# Mutating a minibinder against a thioesterase domain-containing protein

The target was a thioesterase domain-containing protein from leotiomyceta: MAAAPAINTAKEYLNAPTDEESLTLYTPDNAKAQEVEDFINNHHLARELRSKPEYSESRPHLKLPKAMREQSLTGGTLRGPNLVVVPPIAWNEEGGKSMVSITYLGRDLCGHPGIIHGGFLATMLDEGLARCCFAALPNKVGMTANLNINYRSPARADTFFALRAKTVKVEGRKAWVEGHIETLVGEGETPVVIADATALFIEPRQAANLAKLSPTK

The starting minibinder was: QSFDPYNPNNIFFIQLLRRLGWQKDSAEEIREFMRRAYESLSPEEREDFEGIAKAIEELMKERDAQ

Folding the sequences together gives this model.
């Protein structure tokens, strides 16, 4: 059956986990990953976001078909020891208004020794700002049309970061999004902004054309 | 032959089916949606869509055989 991989991928999309289900699909498999997982779960930012009913928590990469996830830069290829140590956790505000995610970035993501590669930070911003706004688009899909990044401070490896994004404007099939990566800090401490970005995402015309065929449900 | 699962149009269509209640919709409802989608496509787009339509039909038969 030469078509089985493509059919299995379609099946996995049709049966994709919910946000809540995605949170049960990862179990740390080593002491470092468990330490990172525990730190995130006990951090005041995570507790704050979990207390807000307008935010939905998920591990977005775990909702992807397995083959797609394995080829994702941040969810597969660069997910592992000394890389993206645990699958990123994200909180999305209803209506595509904002998004916050937490990650731990290991030493094998460096460009300069000890410093996270700027291209990896760009990948995080591209994915995060996109993930922020999709719910605000008519058909909840979009592609990056423009991404502008300013690098503010070096990001040291082997620590935690928060990515924060907000949708600034939606006009038809276009969404303008702003966001930044900052250090993850304790209560009362001031984060250091690592990089900030503005972006434009556009829902493809083809998706809009297919959506016109929707049943009334 | 099968469809290309990395083609964004195929991904968008499958995700749309998921959002519209694939798990609960009857095979007749899904076939009608697919027929309307096919009729809205250009000749060039229809070739690629035939592959995904065949995959969806196969999955519906598997679902309904339970």
């Amino acid at each position: 059956m030469a078509a089985a991989p493509a059919i299995n991928t379609a099946k996995e999309y049709l049966n994709a986990p919910t946000d809540e289900e995605s949170l049960t699909l990862y179990t740390p498999d080593n002491a470092k990953a468990q330490e990172v997982e525990d730190f995130i779960n006990n951090h005041h930012l995570a507790r704050e976001l979990r207390s807000k009913p307008e935010y939905s928590e998920s591990r977005p990469h775990l909702k992807l078909p397995k083959a797609m996830r394995e080829q994702s830069l941040t969810g597969g290829t660069l997910r592992g020891p000394n890389l993206v140590v645990v699958p990123p956790i994200a909180w999305n505000e209803e209506g595509g208004k904002s998004m916050v995610s937490i990650t731990y970035l290991g030493r094998d993501l460096c460009g300069h020794p000890g410093i996270i590669h700027g291209g990896f930070l760009a990948t995080m911003l591209d994915e995060g700002l996109a993930r922020c706004c999709f719910a605000a688009l008519p058909n909840k899909v979009g592609m990056t049309a423009n991404l502008n990044i300013n690098y503010r401070s070096p990001a040291r490896a082997d620590t935690f970061f928060a990515l924060r994004a907000k949708t600034v404007k939606v006009e038809g099939r276009k969404a303008w999004v702003e966001g930044h990566i900052e250090t993850l800090v304790g209560e009362g401490e001031t984060p250091v902004v690592i990089a900030d970005a503005t972006a434009l995402f556009i829902e493809p015309r083809q998706a809009a054309n297919l959506a016109k065929l929707s049943p009334t449900k | 032959q099968s469809f290309d699962p990395y083609n964004p149009n195929n991904i968008f269509f499958i995700q749309l089916l998921r959002r519209l209640g694939w798990q609960k919709d009857s095979a007749e409802e899904i076939r009608e949606f697919m027929r309307r989608a096919y009729e809205s496509l250009s000749p060039e787009e229809r070739e690629d869509f035939e592959g995904i339509a065949k995959a969806i039909e196969e999955l519906m038969k598997e679902r309904d055989a339970q």

All structures and binding changes described here were predicted by computer, with nothing measured at the bench.

## Round 1: Arginine 18 to valine

Changing the binder's arginine 18 to valine came out behind the starting design in the prediction. Arg18, in the first helix, had rested against target Leu14 and Ala16 and hydrogen-bonded to the Ala16 backbone. Valine's side chain cannot make that bond, a possible cause, though the variant could not be placed reliably.

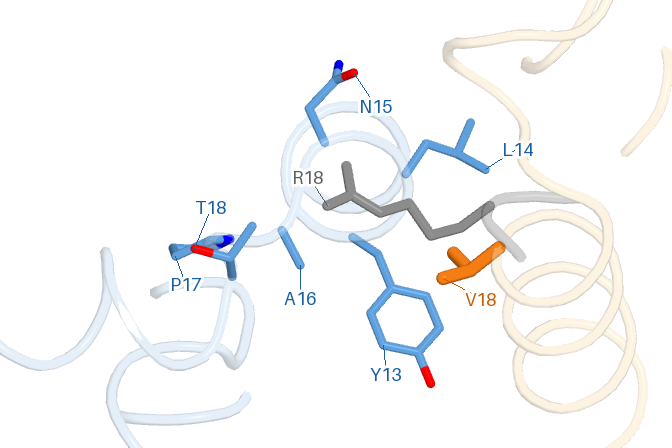
Arginine 18 to valine near target Leu14 and Ala16, with the old side chain gray, the new one orange and target residues blue. In every panel, a dashed line is a polar contact in that particular model; the text goes by what most predictions agree on, which may be fewer bonds.

## Round 2: Arginine 18 to leucine

Arginine 18 to leucine also trailed the starting design, and its modelled placement was again uncertain. Leucine reaches farther than valine but is still nonpolar, suggesting that extra hydrophobic bulk could not replace arginine's polar tip.

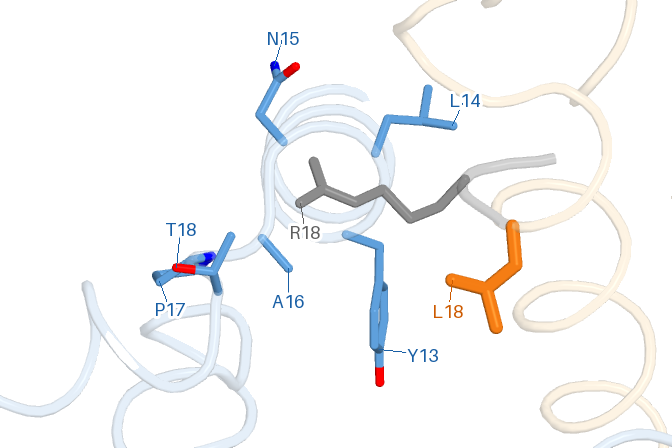
Arginine 18 to leucine, overlaid on the earlier pose beside target Leu14 and Ala16.

## Round 3: Isoleucine 14 to leucine

Mutating the binder's isoleucine 14 to leucine came out ahead in the prediction, making this the current lead. Both side chains nestled against target Ala10, Tyr13 and Leu14, so the contacts alone did not explain the gain. Leucine branches farther from the backbone and may have suited the first helix better.

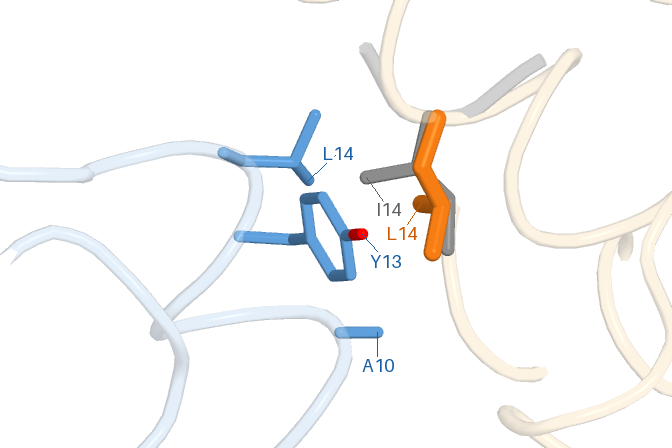
Isoleucine 14 to leucine beside target Ala10, Tyr13 and Leu14.

## Round 4: Leucine 14 to isoleucine, arginines 18 and 36 to glycine

Together, leucine 14 to isoleucine, arginine 18 to glycine and arginine 36 to glycine fell far behind the current lead. No trustworthy bound arrangement emerged. The combination undid the previous mutation and removed side chains that had hydrogen-bonded to the target backbone at Ala16 and Leu213, but this round could not apportion the blame.

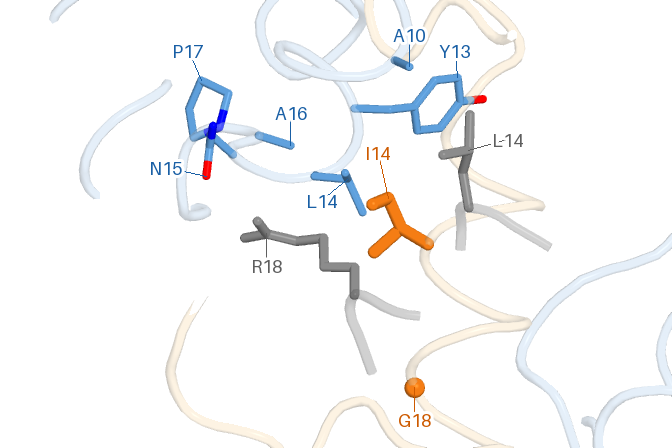
Leucine 14 to isoleucine and arginine 18 to glycine, overlaid on the earlier pose near target Tyr13, Leu14 and Ala16.

## Round 5: Aspartate 25 to methionine

With aspartate 25 to methionine, the design moved far ahead in the prediction and became the current lead. Asp25, in a binder loop, had made no consistent contact, whereas methionine lay against target Pro215. A flexible, nonpolar chain plausibly suited the proline ring better than a charge did.

Shifts elsewhere may have contributed. Binder Arg19 gained a hydrogen bond to the backbone of target Asn139 and contact with Lys140, and binder Arg18 met target Asn15. Binder Asn9 stopped leaning on target Gln206.

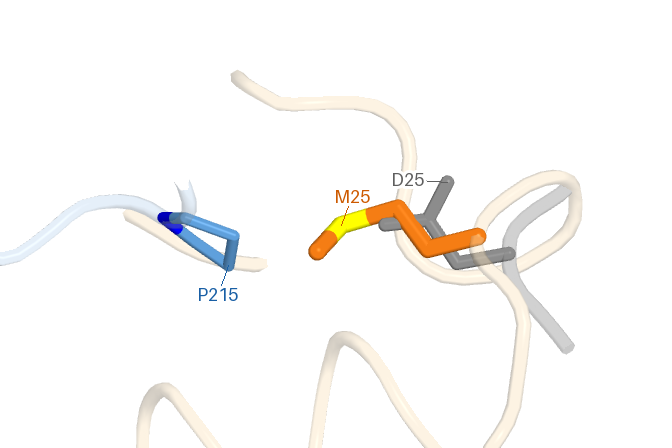
Aspartate 25 to methionine beside target Pro215.

## Round 6: Phenylalanine 13 to tyrosine

Phenylalanine 13 to tyrosine came out behind the current lead. Either ring reached target Leu210 from the first helix, but binder Phe33 lost touch with target Ser214 and Pro215, as did binder Arg19 with target Lys140. The added hydroxyl may have disturbed the surrounding packing.

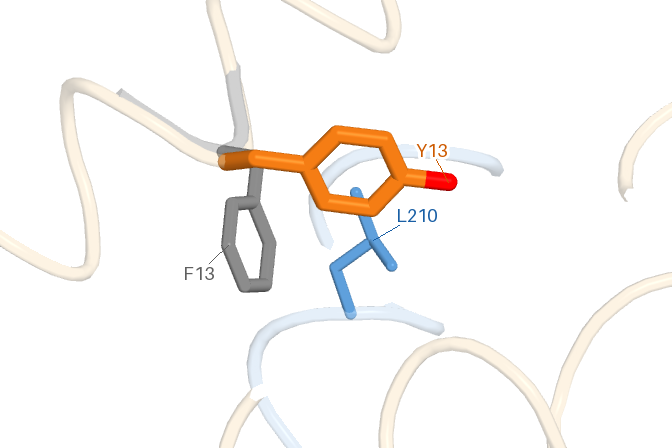
Phenylalanine 13 to tyrosine next to target Leu210.

## Round 7: Arginine 36 to glycine

On its own, arginine 36 to glycine landed far behind in the prediction. Arg36, in the second helix, had pressed against target Leu213 and hydrogen-bonded to its backbone, while glycine only grazed that residue. Binder Arg18 also traded packing against target Asn15 for Ala16. The lost hold on Leu213 probably mattered, and glycine may have loosened the helix too.

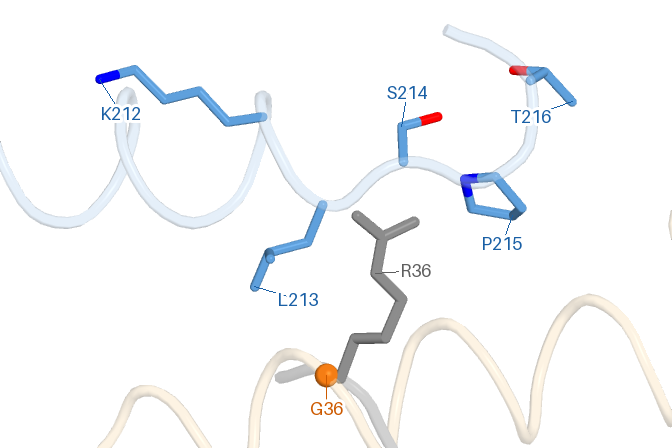
Arginine 36 to glycine near target Leu213, Ser214 and Pro215.

## Round 8: Arginine 36 to lysine

The prediction put arginine 36 to lysine behind the current lead, though by less than glycine. Lysine kept the positive charge and the packing against target Leu213 but lacked the backbone hydrogen bond, and binder Arg18 again lost target Asn15. Taken together, the substitutions suggested that both Arg36's packing and its hydrogen bond counted.

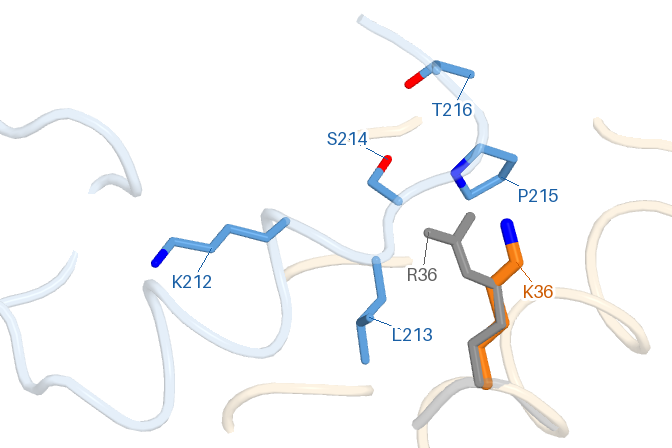
Arginine 36 to lysine alongside target Leu213 and its neighbours.

## Round 9: Phenylalanine 12 to glycine

Changing phenylalanine 12 to glycine left the design far behind. From the first helix, the ring had covered target Val141, Pro204, Gln206 and Ala207, whereas glycine merely brushed Leu210. Among other shifts, binder Tyr6 and Leu16 lost their packing against target Gln71 and Ala211, respectively. Uncovering a largely nonpolar patch was the likely cost.

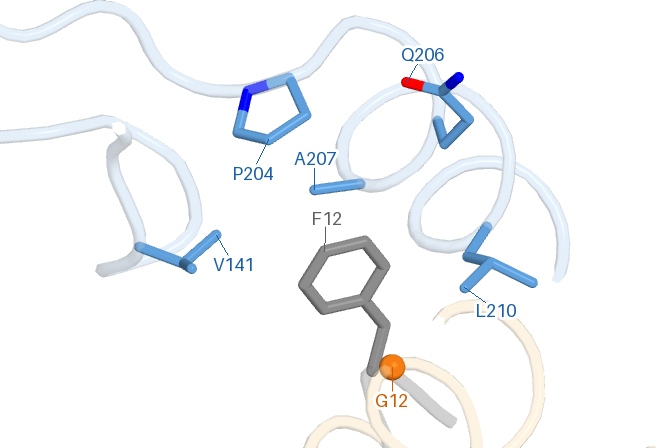
Phenylalanine 12 to glycine among target Val141, Pro204, Gln206, Ala207 and Leu210.

## Round 10: Leucine 16 to proline

Leucine 16 to proline finished far behind in the prediction. Leucine had sat against target Ala211, while proline hardly reached Leu210. Farther away, binder Tyr6 lost its contact with target Met68 and its hydrogen bond to Gln71, and binder Arg18 formed new bonds to target Tyr13. Proline lacks the backbone hydrogen that helices rely on, so it may have distorted the first helix.

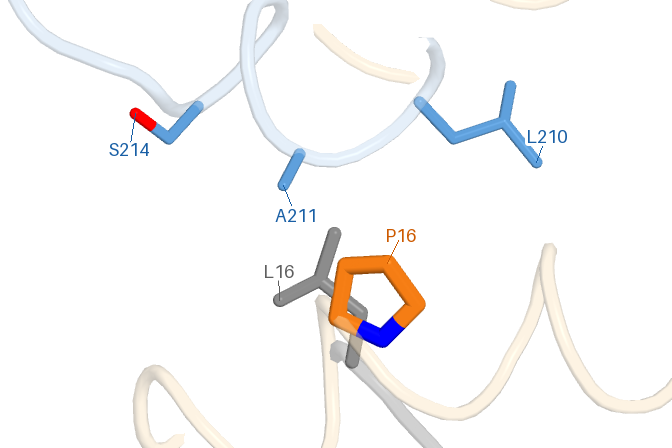
Leucine 16 to proline near target Leu210, Ala211 and Ser214.

## Round 11: Phenylalanine 33 to tyrosine, alanine 37 to valine, isoleucine 52 to leucine

The combination of phenylalanine 33 to tyrosine, alanine 37 to valine and isoleucine 52 to leucine came out ahead, and all three entered the current lead. In the second helix, Tyr33 preserved the ring's contacts with target Leu213, Ser214 and Pro215 and added a hydrogen bond to the Leu210 backbone. Val37 settled against target Leu210, which alanine had only skimmed. In the third helix, Leu52 just reached target Ala10, where isoleucine had made no lasting contact. The new bond and fuller packing may both have helped, but no mutation was tested alone.

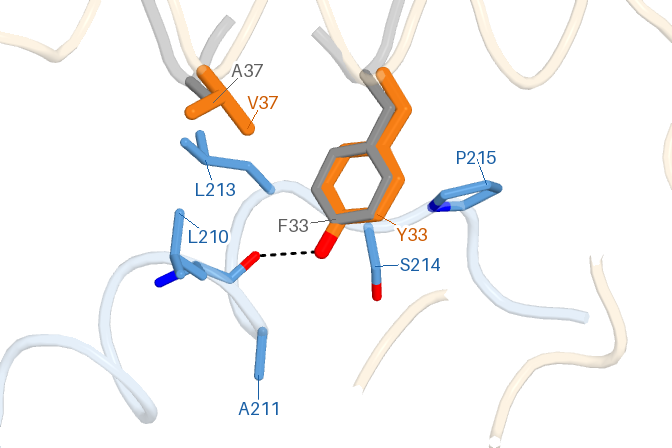
Phenylalanine 33 to tyrosine and alanine 37 to valine beside target Leu210, Leu213, Ser214 and Pro215.

## Round 12: Phenylalanine 3 to methionine, isoleucine 11 to tryptophan, tryptophan 22 to phenylalanine

A variant carrying phenylalanine 3 to methionine, isoleucine 11 to tryptophan and tryptophan 22 to phenylalanine dropped far behind the current lead. In the binder's loops, Met3 made only glancing contact where phenylalanine had covered target Ala6 and Ile7, and Phe22 still touched target Leu14 but lacked tryptophan's bond to its backbone. Position 11, in the first helix, switched from target Tyr13 to Met68, and binder Arg18 lost its bond to target Ala16. Any of these could have contributed.

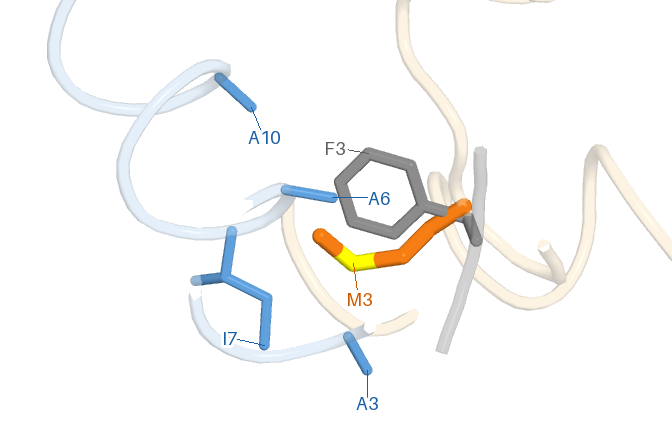
Phenylalanine 3 to methionine near target Ala3, Ala6 and Ile7.

## Round 13: Phenylalanine 13 to tyrosine

Tried in the updated lead, phenylalanine 13 to tyrosine came out far behind in the prediction. Tyrosine made fuller contact with target Leu210 than phenylalanine did, but binder Tyr33 lost its hydrogen bond to that residue's backbone. New contacts with target Ala67 and Met68 did not compensate. As in round 6, the hydroxyl seemed to interfere with binder position 33.

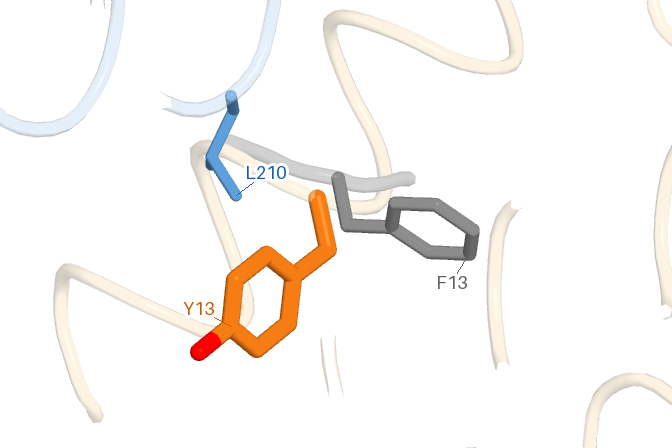
Phenylalanine 13 to tyrosine, shown with target Leu210.

## Round 14: Glutamate 62 to glutamine

Glutamate 62 to glutamine ran about level with the current lead and was not kept. Glu62, in the third helix, had formed a salt bridge with target Lys11, which neutral glutamine scarcely contacted. The bridge apparently added little, perhaps because water competes for such charges.

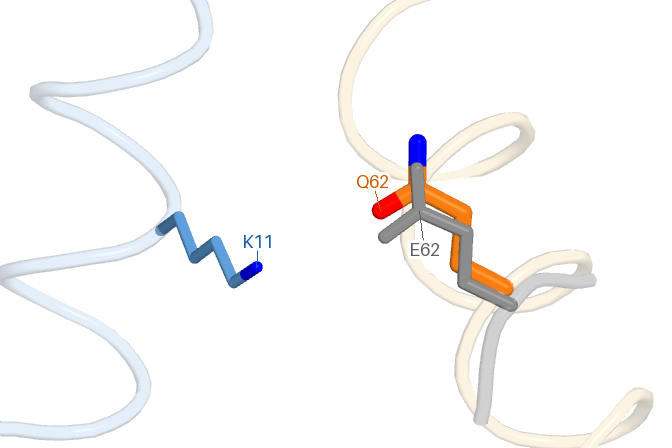
Glutamate 62 to glutamine opposite target Lys11.

## Round 15: Leucine 14 to valine

Mutating the binder's leucine 14 to valine put it far behind in the prediction. Valine still met target Tyr13 and Leu14 but no longer reached Ala10, and binder Tyr6 lost its packing against target Gln71. Valine branches near the backbone like isoleucine and is also shorter, so both shape and reach probably mattered.

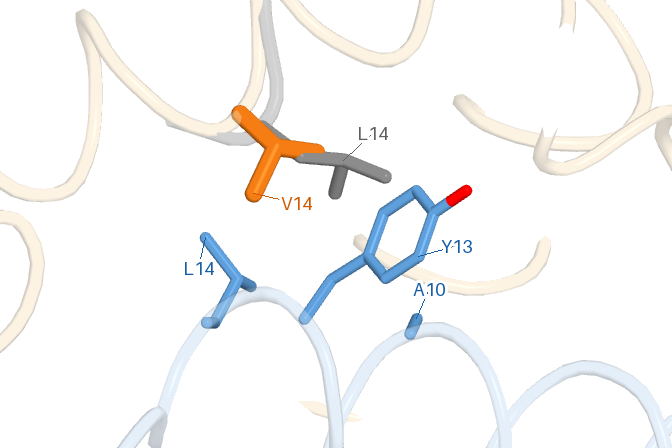
Leucine 14 to valine beside target Ala10, Tyr13 and Leu14.

## Round 16: Leucine 17 to glutamate, leucine 20 and glutamate 62 to phenylalanine

Combining leucine 17 to glutamate, leucine 20 to phenylalanine and glutamate 62 to phenylalanine sent the design far behind, with no dependable placement on the target. Previously, binder Leu17 had rested on target Leu14, Leu20 had grazed target Ser214, and Glu62 had paired with target Lys11. Putting a charge against nonpolar target Leu14 was a plausible liability, but its effect could not be separated from the others.

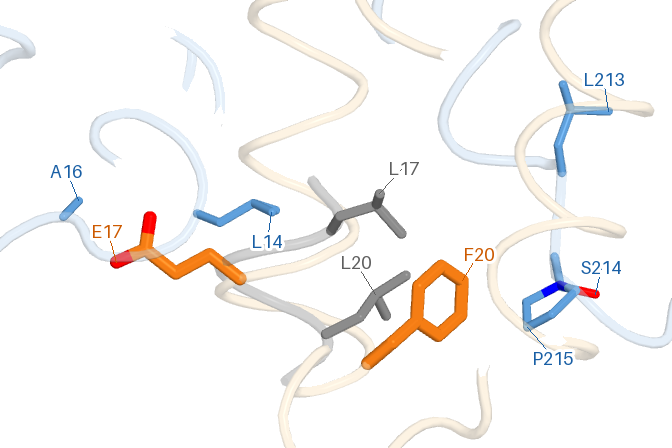
Leucine 20 to phenylalanine and leucine 17 to glutamate, overlaid on the earlier pose near target Leu14 and Ser214.

## What this target wants from a binder

The best design overall came from round 11 and finished far ahead of the start in the prediction, with a confidently modelled interface. It carried Leu14, Met25, Tyr33, Val37 and Leu52.

Its sequence was: QSFDPYNPNNIFFLQLLRRLGWQKMSAEEIREYMRRVYESLSPEEREDFEGLAKAIEELMKERDAQ

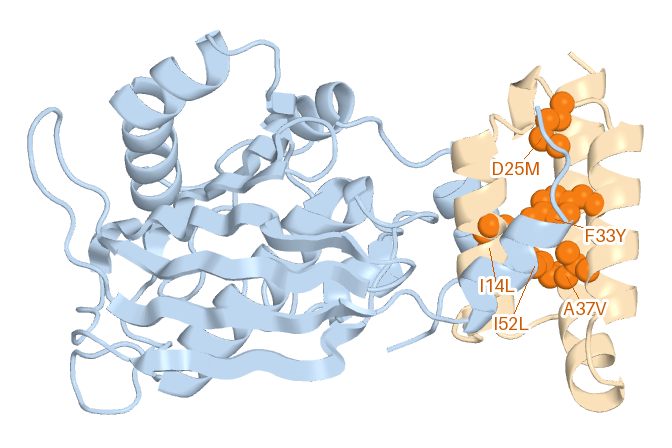
The whole final complex, with the target pale blue, the binder pale orange and side chains that differ from the start as orange spheres.

The predictions favored well-fitted nonpolar side chains along the binder's first helix: a large ring at position 12 for the target patch around Val141 and Pro204, leucine at 14 for target Ala10, Tyr13 and Leu14, and a helix-friendly leucine at 16. They also preferred methionine to aspartate at 25, although its contact with target Pro215 was no longer a steady feature of the final model.

Around that packing, they favored side chains that hydrogen-bond to the target's backbone, notably arginine at 18 for target Ala16 and at 36 for target Leu213. Tyr33 and Val37, both facing target Leu210, were favored as a set with Leu52, while the charge at binder position 62 appeared dispensable.

The changes to avoid, by these predictions, were glycine at 12 or 36, tyrosine at 13, isoleucine or valine at 14, proline at 16, valine or leucine at 18, and even lysine in place of arginine at 36.